A tyrosine in a loop between helices was the only aromatic residue at this site on the Ner winged helix-turn-helix DNA-binding domain-containing protein from Syntrophaceae. The binder was a 124-residue nanobody, numbered here sequentially rather than by an antibody scheme. All structures and binding outcomes below were predicted by computation, and none was measured.

Target sequence: MTPGQIKGALSDNGYTQKSLAREIRRSENSVSRTIHRQMVSDYVMRAIAERIGKPPQEVFPEYYLQPPKRSTSKVIKSRKGVPR

Starting nanobody: QVQLVESGGSLVQPGGSLRLSCAASGRTDSIKAMGWFRQAPGKEREFVAAINGRNGYTNYADSAKGRFTLSRDNTKNTVYLQMNSLKPDDTAVYYCAASTWLSVKGSESLYDYWGQGTQVTVSS

The predicted pose of the binder on its target:
């Protein structure tokens, strides 16, 4: 989505950049820069997408990788666990 | 898993008022928006109103603006639709809907949970 489309969709859901920033405890500048692709923040991008009602892959397609279409093996890599 | 239970559907005269209620139970911590749709006989189901569970912002369909008021009880996961100045065209089955998104758009695909519906009939 373009920055204008993102701002319009947020407004349709009762959010200004200021009110969104306040609700997610971030600066207005961080929200504005994320909308305008001047900053990359997964947290802010997901917060925007949730409030628009779209997956972040649809709102910010350039920052989210898609799984390979032929990825049929369930490689359970997710070793993000700390051993305890 | 969320269950939605609607109540308050009735027969009323034109110009009358009616209040619908919808209570959510089960895994309600996942619910971020709630609203109402309606379906008249022979018509597609249409959006009426929805409320954002975080900030209370409410979106109304044009047919509802000025006559219907959507409100919520934050402690009970319950929403109320106050319907005033009812017209025969408001005759429909009213469905409560709940979403796991903070969006209040009128798209049915945004709503993950649905009630069974409650009949509202406006007739003299």
């Amino acid at each position: 989505m373009t920055p204008g489309q993102i701002k319009g969709a947020l407004s349709d859901n009762g959010y200004t950049q200021k009110s969104l920033a306040r609700e997610i405890r971030r600066s207005e500048n961080s929200v504005s820069r994320t909308i305008h692709r001047q900053m990359v923040s997964d947290y802010v991008m997901r917060a925007i997408a949730e409030r628009i009602g779209k997956p972040p892959q649809e709102v910010f397609p350039e920052y989210y990788l898609q799984p390979p279409k032929r990825s049929t093996s369930k490689v359970i890599k997710s070793r993000k666990g700390v051993p305890r | 898993q969320v269950q939605l239970v609607e109540s308050g559907g009735s027969l009323v005269q034109p110009g009358g008022s009616l209040r619908l209620s919808c209570a959510a139970s089960g895994r309600t911590d996942s619910i971020k928006a709630m609203g109402w749709f309606r379906q008249a006989p022979g018509k597609e189901r249409e959006f009426v109103a929805a409320i954002n569970g975080r900030n209370g912002y409410t979106n109304y369909a044009d047919s509802a603006k000025g006559r219907f008021t959507l409100s919520r009880d934050n402690t009970k996961n319950t929403v109320y639709l106050q319907m005033n100045s009812l017209k025969p065209d408001d005759t429909a089955v009213y469905y409560c809907a709940a979403s796991t998104w903070l969006s209040v758009k009128g798209s049915e695909s945004l709503y993950d949970y649905w009630g069974q519906g409650t009949q509202v009939t406006v007739s003299s």

At the start, the binder's CDR2 lay against the target's Asn13, Gly14, Tyr15 and Glu23. CDR3 reached the target's Asp12, Asn13 and the stretch from Glu50 to Lys54, while CDR1 met Glu50. Each round was made from, and compared with, the best design so far, called the working design.

## Round 1: position 52

Binder asparagine 52, which hydrogen-bonded to the target's Tyr15, was changed to glycine. The modelled interaction got far weaker, and no reliable pose emerged. Glycine has no side chain to make that bond and also loosens the backbone, so either effect may have unsettled CDR2.

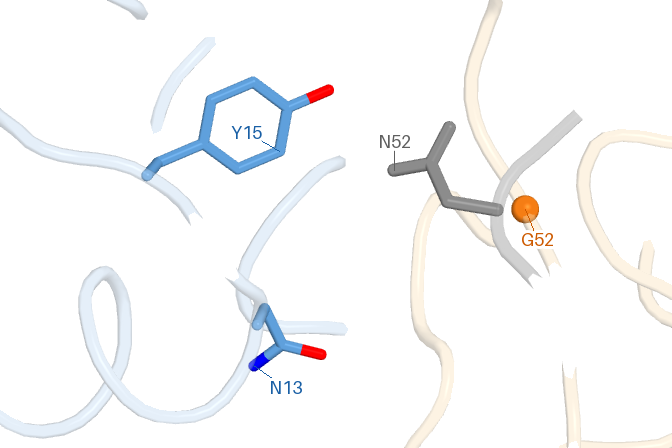
Asparagine 52 to glycine, overlaid on the earlier pose near target Asn13 and Tyr15, with the old side chain gray, the new orange and target residues blue. Only one of the repeated predictions is pictured each time, with dashes for its possible hydrogen bonds; a bond that most other predictions lack is treated as absent in the text.

## Round 2: positions 54, 57 and 103

Three binder edits came together: arginine 54 to glutamate, tyrosine 57 to phenylalanine and serine 103 to threonine. The arginine had formed a salt bridge with target Glu23, close to the like-charged Arg51. The tyrosine had rested on target Asn13 and Gly14, and the serine had hydrogen-bonded to Asn13 and the Ile52 backbone.

The variant underperformed in silico. Glu54 paired with target Arg51 and bonded to Tyr15, but now faced the negative Glu23. Phe57 kept the packing, whereas Thr103 lost the serine's bonds, and binder Leu102 lost its backbone bond to target Glu50. The weakened CDR3 contacts are a plausible cause, though no edit was isolated.

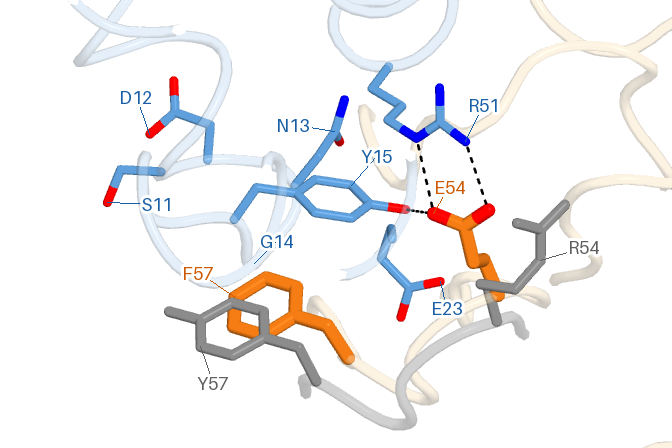
Arginine 54 to glutamate and tyrosine 57 to phenylalanine, with target Asn13, Gly14, Tyr15, Glu23 and Arg51.

## Round 3: positions 55, 103 and 110

Binder asparagine 55 went to lysine, serine 103 to glycine and leucine 110 to arginine. The asparagine had packed against and hydrogen-bonded to target Tyr15, the serine had linked Asn13 and Ile52, and the leucine had covered Gly53. The predicted effect was strongly negative, leaving no trustworthy pose. Short polar groups and a nonpolar contact had been replaced at once, so the cost could not be apportioned.

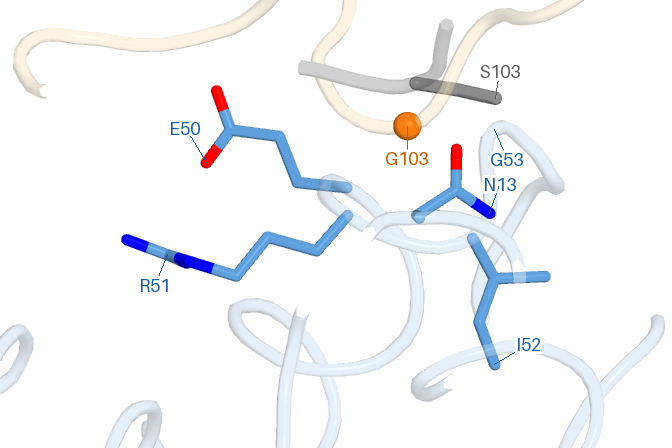
Serine 103 to glycine, overlaid on the earlier pose beside target Asn13 and Glu50 to Gly53.

## Round 4: positions 55, 57 and 102

The binder edits were asparagine 55 to proline, tyrosine 57 to valine and leucine 102 to aspartate. The first two residues had covered target Asn13 to Tyr15, while the leucine had packed against Glu50 and Arg51 and bonded to Glu50 backbone to backbone. The calculation heavily disfavored the set and could not place it with confidence. Proline lacks the amide side chain, valine offers less surface than a ring, and aspartate would bring negative charge near Glu50. Any of these could have contributed.

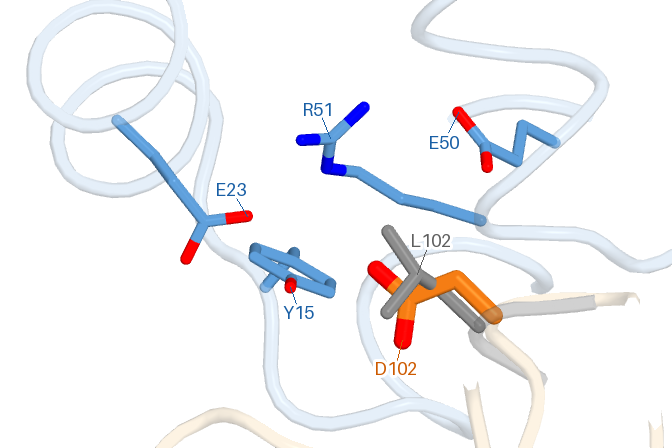
Leucine 102 to aspartate, overlaid on the earlier pose with target Tyr15, Glu23, Glu50 and Arg51.

## Round 5: positions 54, 56 and 112

Binder arginine 54, the partner of target Glu23, became serine, alongside glycine 56 to aspartate and aspartate 112 to lysine, both at positions without lasting target contact. The predicted effect was neutral. Ser54 hydrogen-bonded to Glu23, and the other two still made no stable contact. The salt bridge seemed dispensable, perhaps because losing it also relieved repulsion from target Arg51.

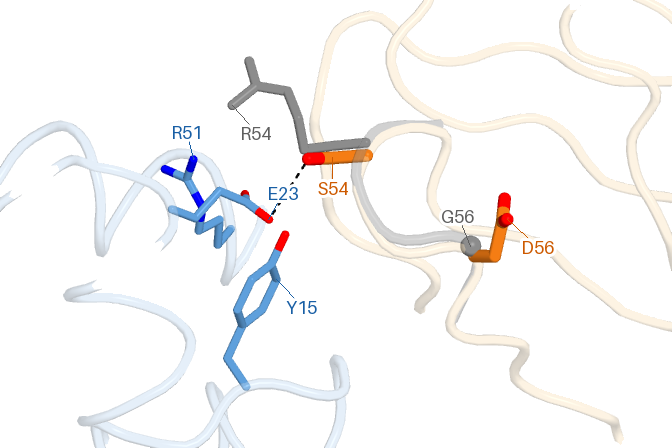
Arginine 54 to serine and glycine 56 to aspartate, near target Tyr15, Glu23 and Arg51.

## Round 6: positions 101 and 105

This round changed binder tryptophan 101 to tyrosine and lysine 105 to arginine. The tryptophan had lain across target Glu50, Gly53 and Lys54, and the lysine had formed a salt bridge with Asp12. By the model, binding was about as likely as before. Tyr101 covered the same residues. Arg105 left Asp12 to bond with the target backbone at Ile52 and Gly53, which may have offset the lost bridge despite the nearby positive charge of target Lys54.

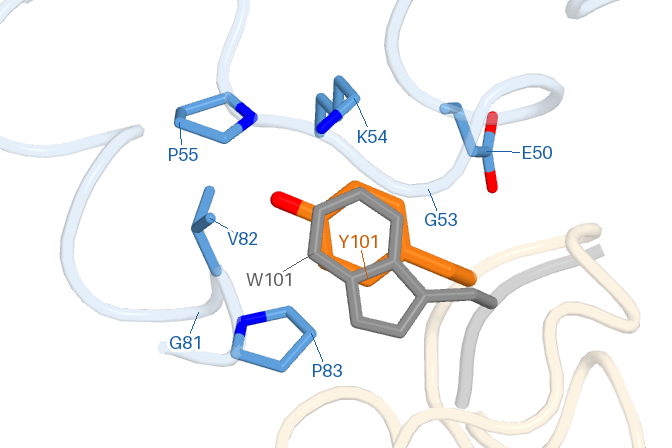
Tryptophan 101 to tyrosine, beside target Glu50, Gly53, Lys54 and Pro55.

## Round 7: positions 32 and 55

Binder lysine 32, salt-bridged to target Glu50, was changed to arginine, and asparagine 55, bonded to Tyr15, to methionine. The pair underperformed badly in silico and gave no dependable pose. Arginine kept the charge while methionine gave up the amide, making position 55 the likelier, though unproven, cause.

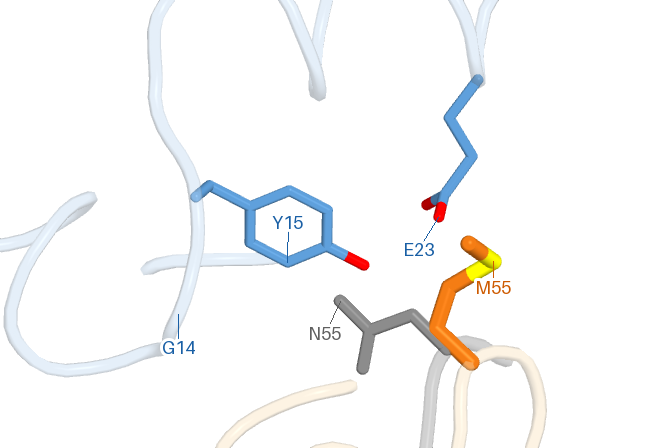
Asparagine 55 to methionine, overlaid on the earlier pose by target Gly14, Tyr15 and Glu23.

## Round 8: position 104

Binder valine 104, whose backbone hydrogen-bonded to target Asn13, became leucine. The predicted effect was large and negative. Leu104 kept that bond and added packing on Asn13, but elsewhere binder Asn52 lost its bond to Tyr15 and binder Lys32 its bridge to Glu50, as CDR2 found other partners. The longer side chain may have nudged the nanobody out of register.

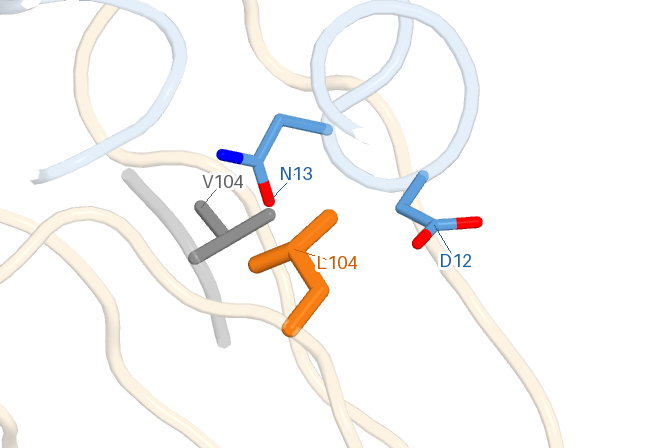
Valine 104 to leucine, next to target Asp12 and Asn13.

## Round 9: position 55

The single edit was asparagine 55 to phenylalanine, at a binder residue that had both packed on and bonded to target Tyr15. The model judged the variant much less likely to bind and found no convincing pose. Together with the lysine, proline and methionine variants, this suggested that the position needed a compact hydrogen-bonding group, which an aromatic ring could not replace.

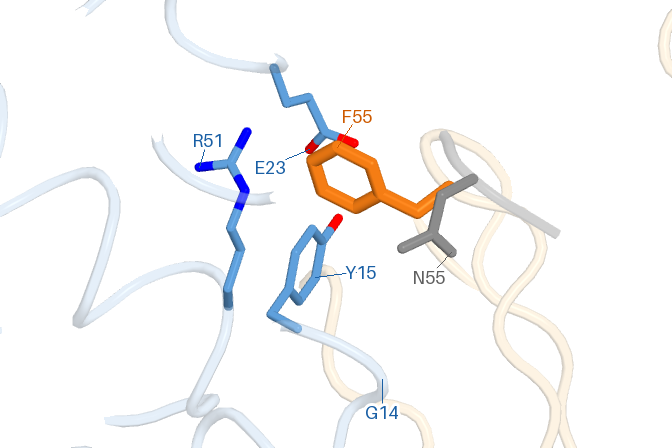
Asparagine 55 to phenylalanine, overlaid on the earlier pose with target Gly14, Tyr15, Glu23 and Arg51.

## Round 10: positions 52, 101 and 104

Binder asparagine 52 went to phenylalanine, tryptophan 101 to methionine and valine 104 to asparagine. They had contacted, respectively, target Tyr15, the patch around Gly53, and Asn13. The modelled interaction weakened sharply, and the pose became uncertain. Positions 52 and 104 had each proved sensitive alone, so little could be concluded about the methionine.

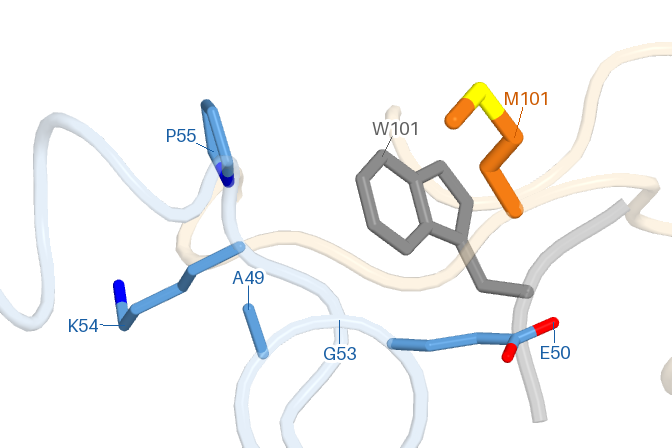
Tryptophan 101 to methionine, overlaid on the earlier pose near target Glu50, Gly53 and Lys54.

## Round 11: position 103

Binder serine 103, hydrogen-bonded to target Asn13 and the Ile52 backbone, was changed to aspartate. The calculation disfavored it. Asp103 only grazed Asn13, the pose shifted, and binder Asn55 lost its bond to Tyr15. Aspartate cannot donate a hydrogen bond as serine does. Since threonine had also lost these bonds, small size probably mattered along with the hydroxyl.

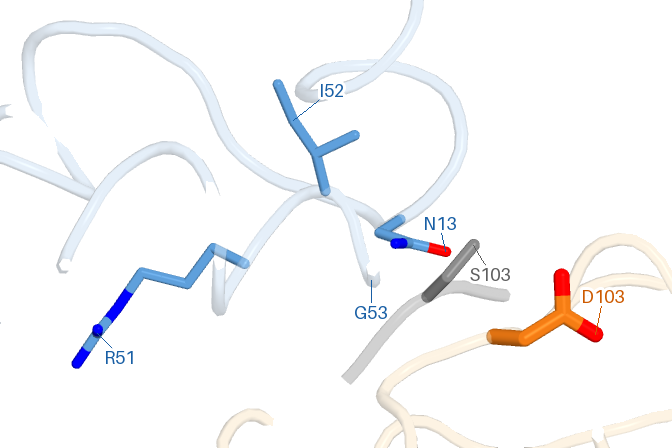
Serine 103 to aspartate, with target Asn13, Arg51, Ile52 and Gly53.

## Round 12: positions 102 and 104

Binder leucine 102, seated on target Glu50 and Arg51, became lysine, and valine 104, backbone-bonded to Asn13, became glutamine. The predicted effect was strongly negative, with no credible pose. Lysine might have been repelled by Arg51, and glutamine might have been too long, as leucine seemed to be at 104. The two effects were not separated.

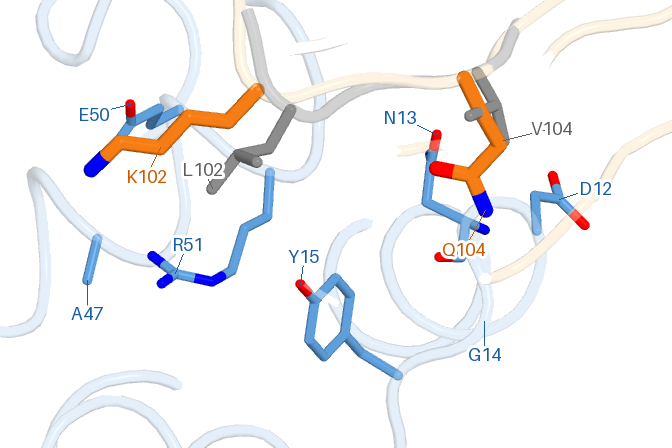
Leucine 102 to lysine and valine 104 to glutamine, overlaid on the earlier pose with target Asp12, Asn13, Glu50 and Arg51.

## Round 13: positions 32, 54 and 101

The binder edits were lysine 32 to histidine, arginine 54 to lysine and tryptophan 101 to serine. The first two residues had formed salt bridges with target Glu50 and Glu23, respectively, and the tryptophan had spanned Glu50, Gly53 and Lys54.

The variant outperformed the starting nanobody in silico and became the working design. His32 and Ser101 only brushed the target, and the binder's new Lys54 lay against Glu23 without a salt bridge. These thinner contacts did not explain the gain, but they suggested that neither bridge nor the large ring was essential.

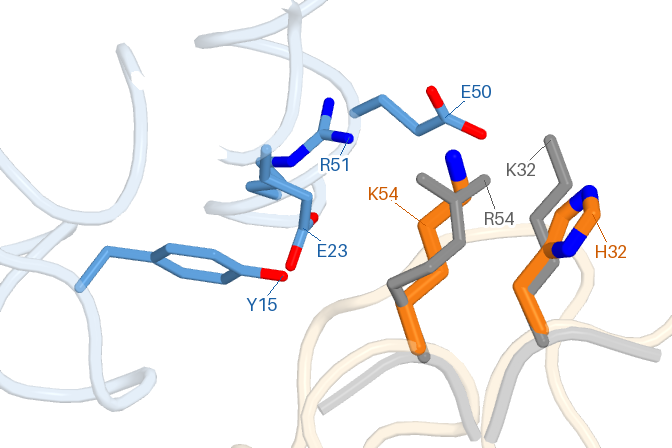
Arginine 54 to lysine and lysine 32 to histidine, with target Tyr15, Glu23, Glu50 and Arg51.

## Round 14: positions 54 and 105

Binder lysine 54, lying against target Glu23, went back to arginine, and lysine 105, paired with target Asp12, went to serine. The modelled interaction got weaker. Arg54 made the same contacts as the lysine, while Ser105 lost the salt bridge and scarcely reached Asn13. That uncompensated loss was the more plausible cause.

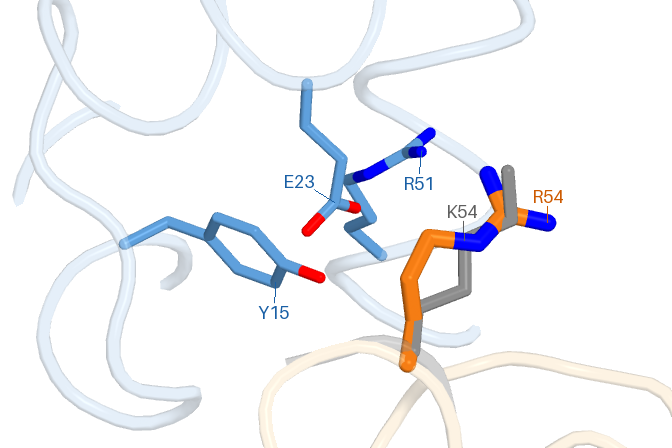
Lysine 54 to arginine, near target Tyr15, Glu23 and Arg51.

## Round 15: positions 101 and 102

Binder serine 101, in light contact with target Glu50 and Gly53, became tyrosine, and leucine 102, packed on Glu50 and Arg51, became phenylalanine. By the model, this variant was less likely to bind. Tyr101 regained the broad packing tryptophan had made, and Phe102 kept the leucine's contacts, so no lost contact accounted for the decline. Tyrosine had been tolerated in round 6, but two adjacent rings may have crowded the loop.

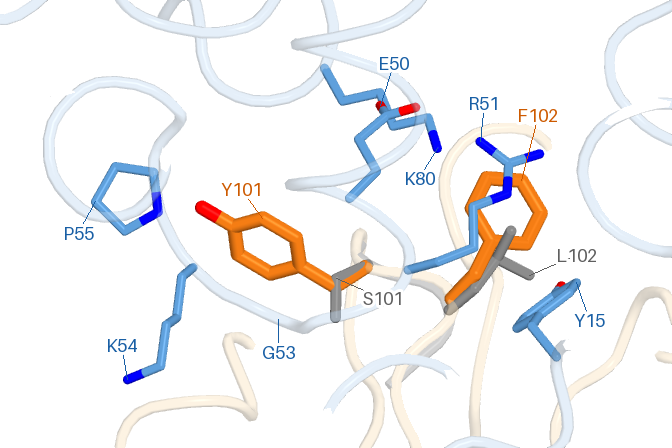
Leucine 102 to phenylalanine and serine 101 to tyrosine, with the old binder overlaid on the new pose by target Glu50, Arg51, Gly53 and Lys54.

## Round 16: positions 54 and 100

Binder lysine 54, beside target Glu23, was again changed to arginine, now with threonine 100 to arginine at a residue that had hardly reached Glu50. The calculation favored the pair, and both edits entered the working design. Neither changed its contacts, and binder Asn55 lost its packing on Tyr15. Longer-range attraction between Arg100 and Glu50 might have helped, but the contacts offered no clear explanation and neither edit was tested alone.

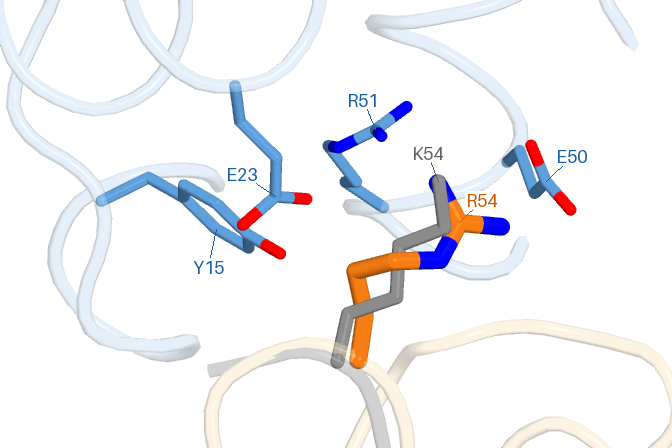
Lysine 54 to arginine, with target Tyr15, Glu23, Glu50 and Arg51.

## Round 17: position 101

Binder serine 101, which skimmed target Glu50 and Gly53, was changed to threonine. The predicted effect was positive, and the working design kept the edit. Thr101 packed against Gly53. Glycine leaves the target backbone exposed, and the added methyl group probably supplied a close contact there without much bulk.

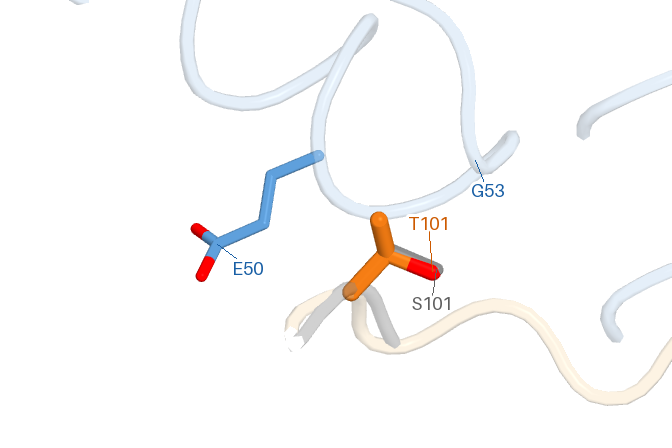
Serine 101 to threonine, beside target Glu50 and Gly53.

## Round 18: position 57

Binder tyrosine 57, resting on target Asn13 and Gly14, became arginine. The modelled interaction got much weaker, and no pose could be trusted. A flat ring likely suited this exposed turn better than a flexible, charged chain, consistent with phenylalanine having preserved the packing in round 2.

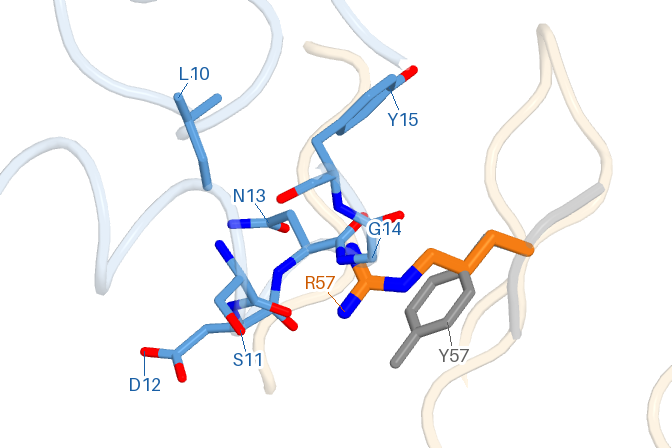
Tyrosine 57 to arginine, overlaid on the earlier pose along target Leu10 to Tyr15.

## The resulting design

The best design came from round 17. It far outperformed the start in silico and had a confidently predicted interface. Its net edits were lysine 32 to histidine, threonine 100 to arginine and tryptophan 101 to threonine, with position 54 back at arginine.

Final nanobody: QVQLVESGGSLVQPGGSLRLSCAASGRTDSIHAMGWFRQAPGKEREFVAAINGRNGYTNYADSAKGRFTLSRDNTKNTVYLQMNSLKPDDTAVYYCAASRTLSVKGSESLYDYWGQGTQVTVSS

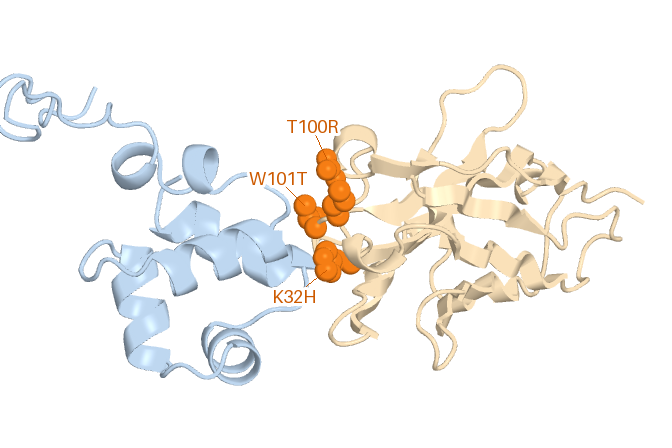
The whole final complex, with the target pale blue, the binder pale orange and side chains differing from the start as orange spheres.

## What the predictions favored

The predictions favored compact polar side chains around the target's Asn13 and Tyr15: binder Asn52 and Asn55 bonding to Tyr15, and Ser103 to Asn13. They also favored binder Tyr57 lying over Asn13 and Gly14, and the short Val104 with its backbone bonded to Asn13. A single substitution at each of these positions was enough to weaken predicted binding.

Along the target's Glu50 to Gly53, the preferred binder residues were modest in size: Thr101 and Leu110 against Gly53, and Leu102 against Glu50 and Arg51, although edits at 102 and 110 were never isolated. A long, positive side chain at binder position 105 appeared useful, with lysine reaching target Asp12, whereas salt bridges from positions 32 and 54 seemed optional.

The calculations argued against losing either asparagine, putting charge at 57 or 103, lengthening 104, or placing rings at both 101 and 102. Extra contact alone did not make predicted binding stronger.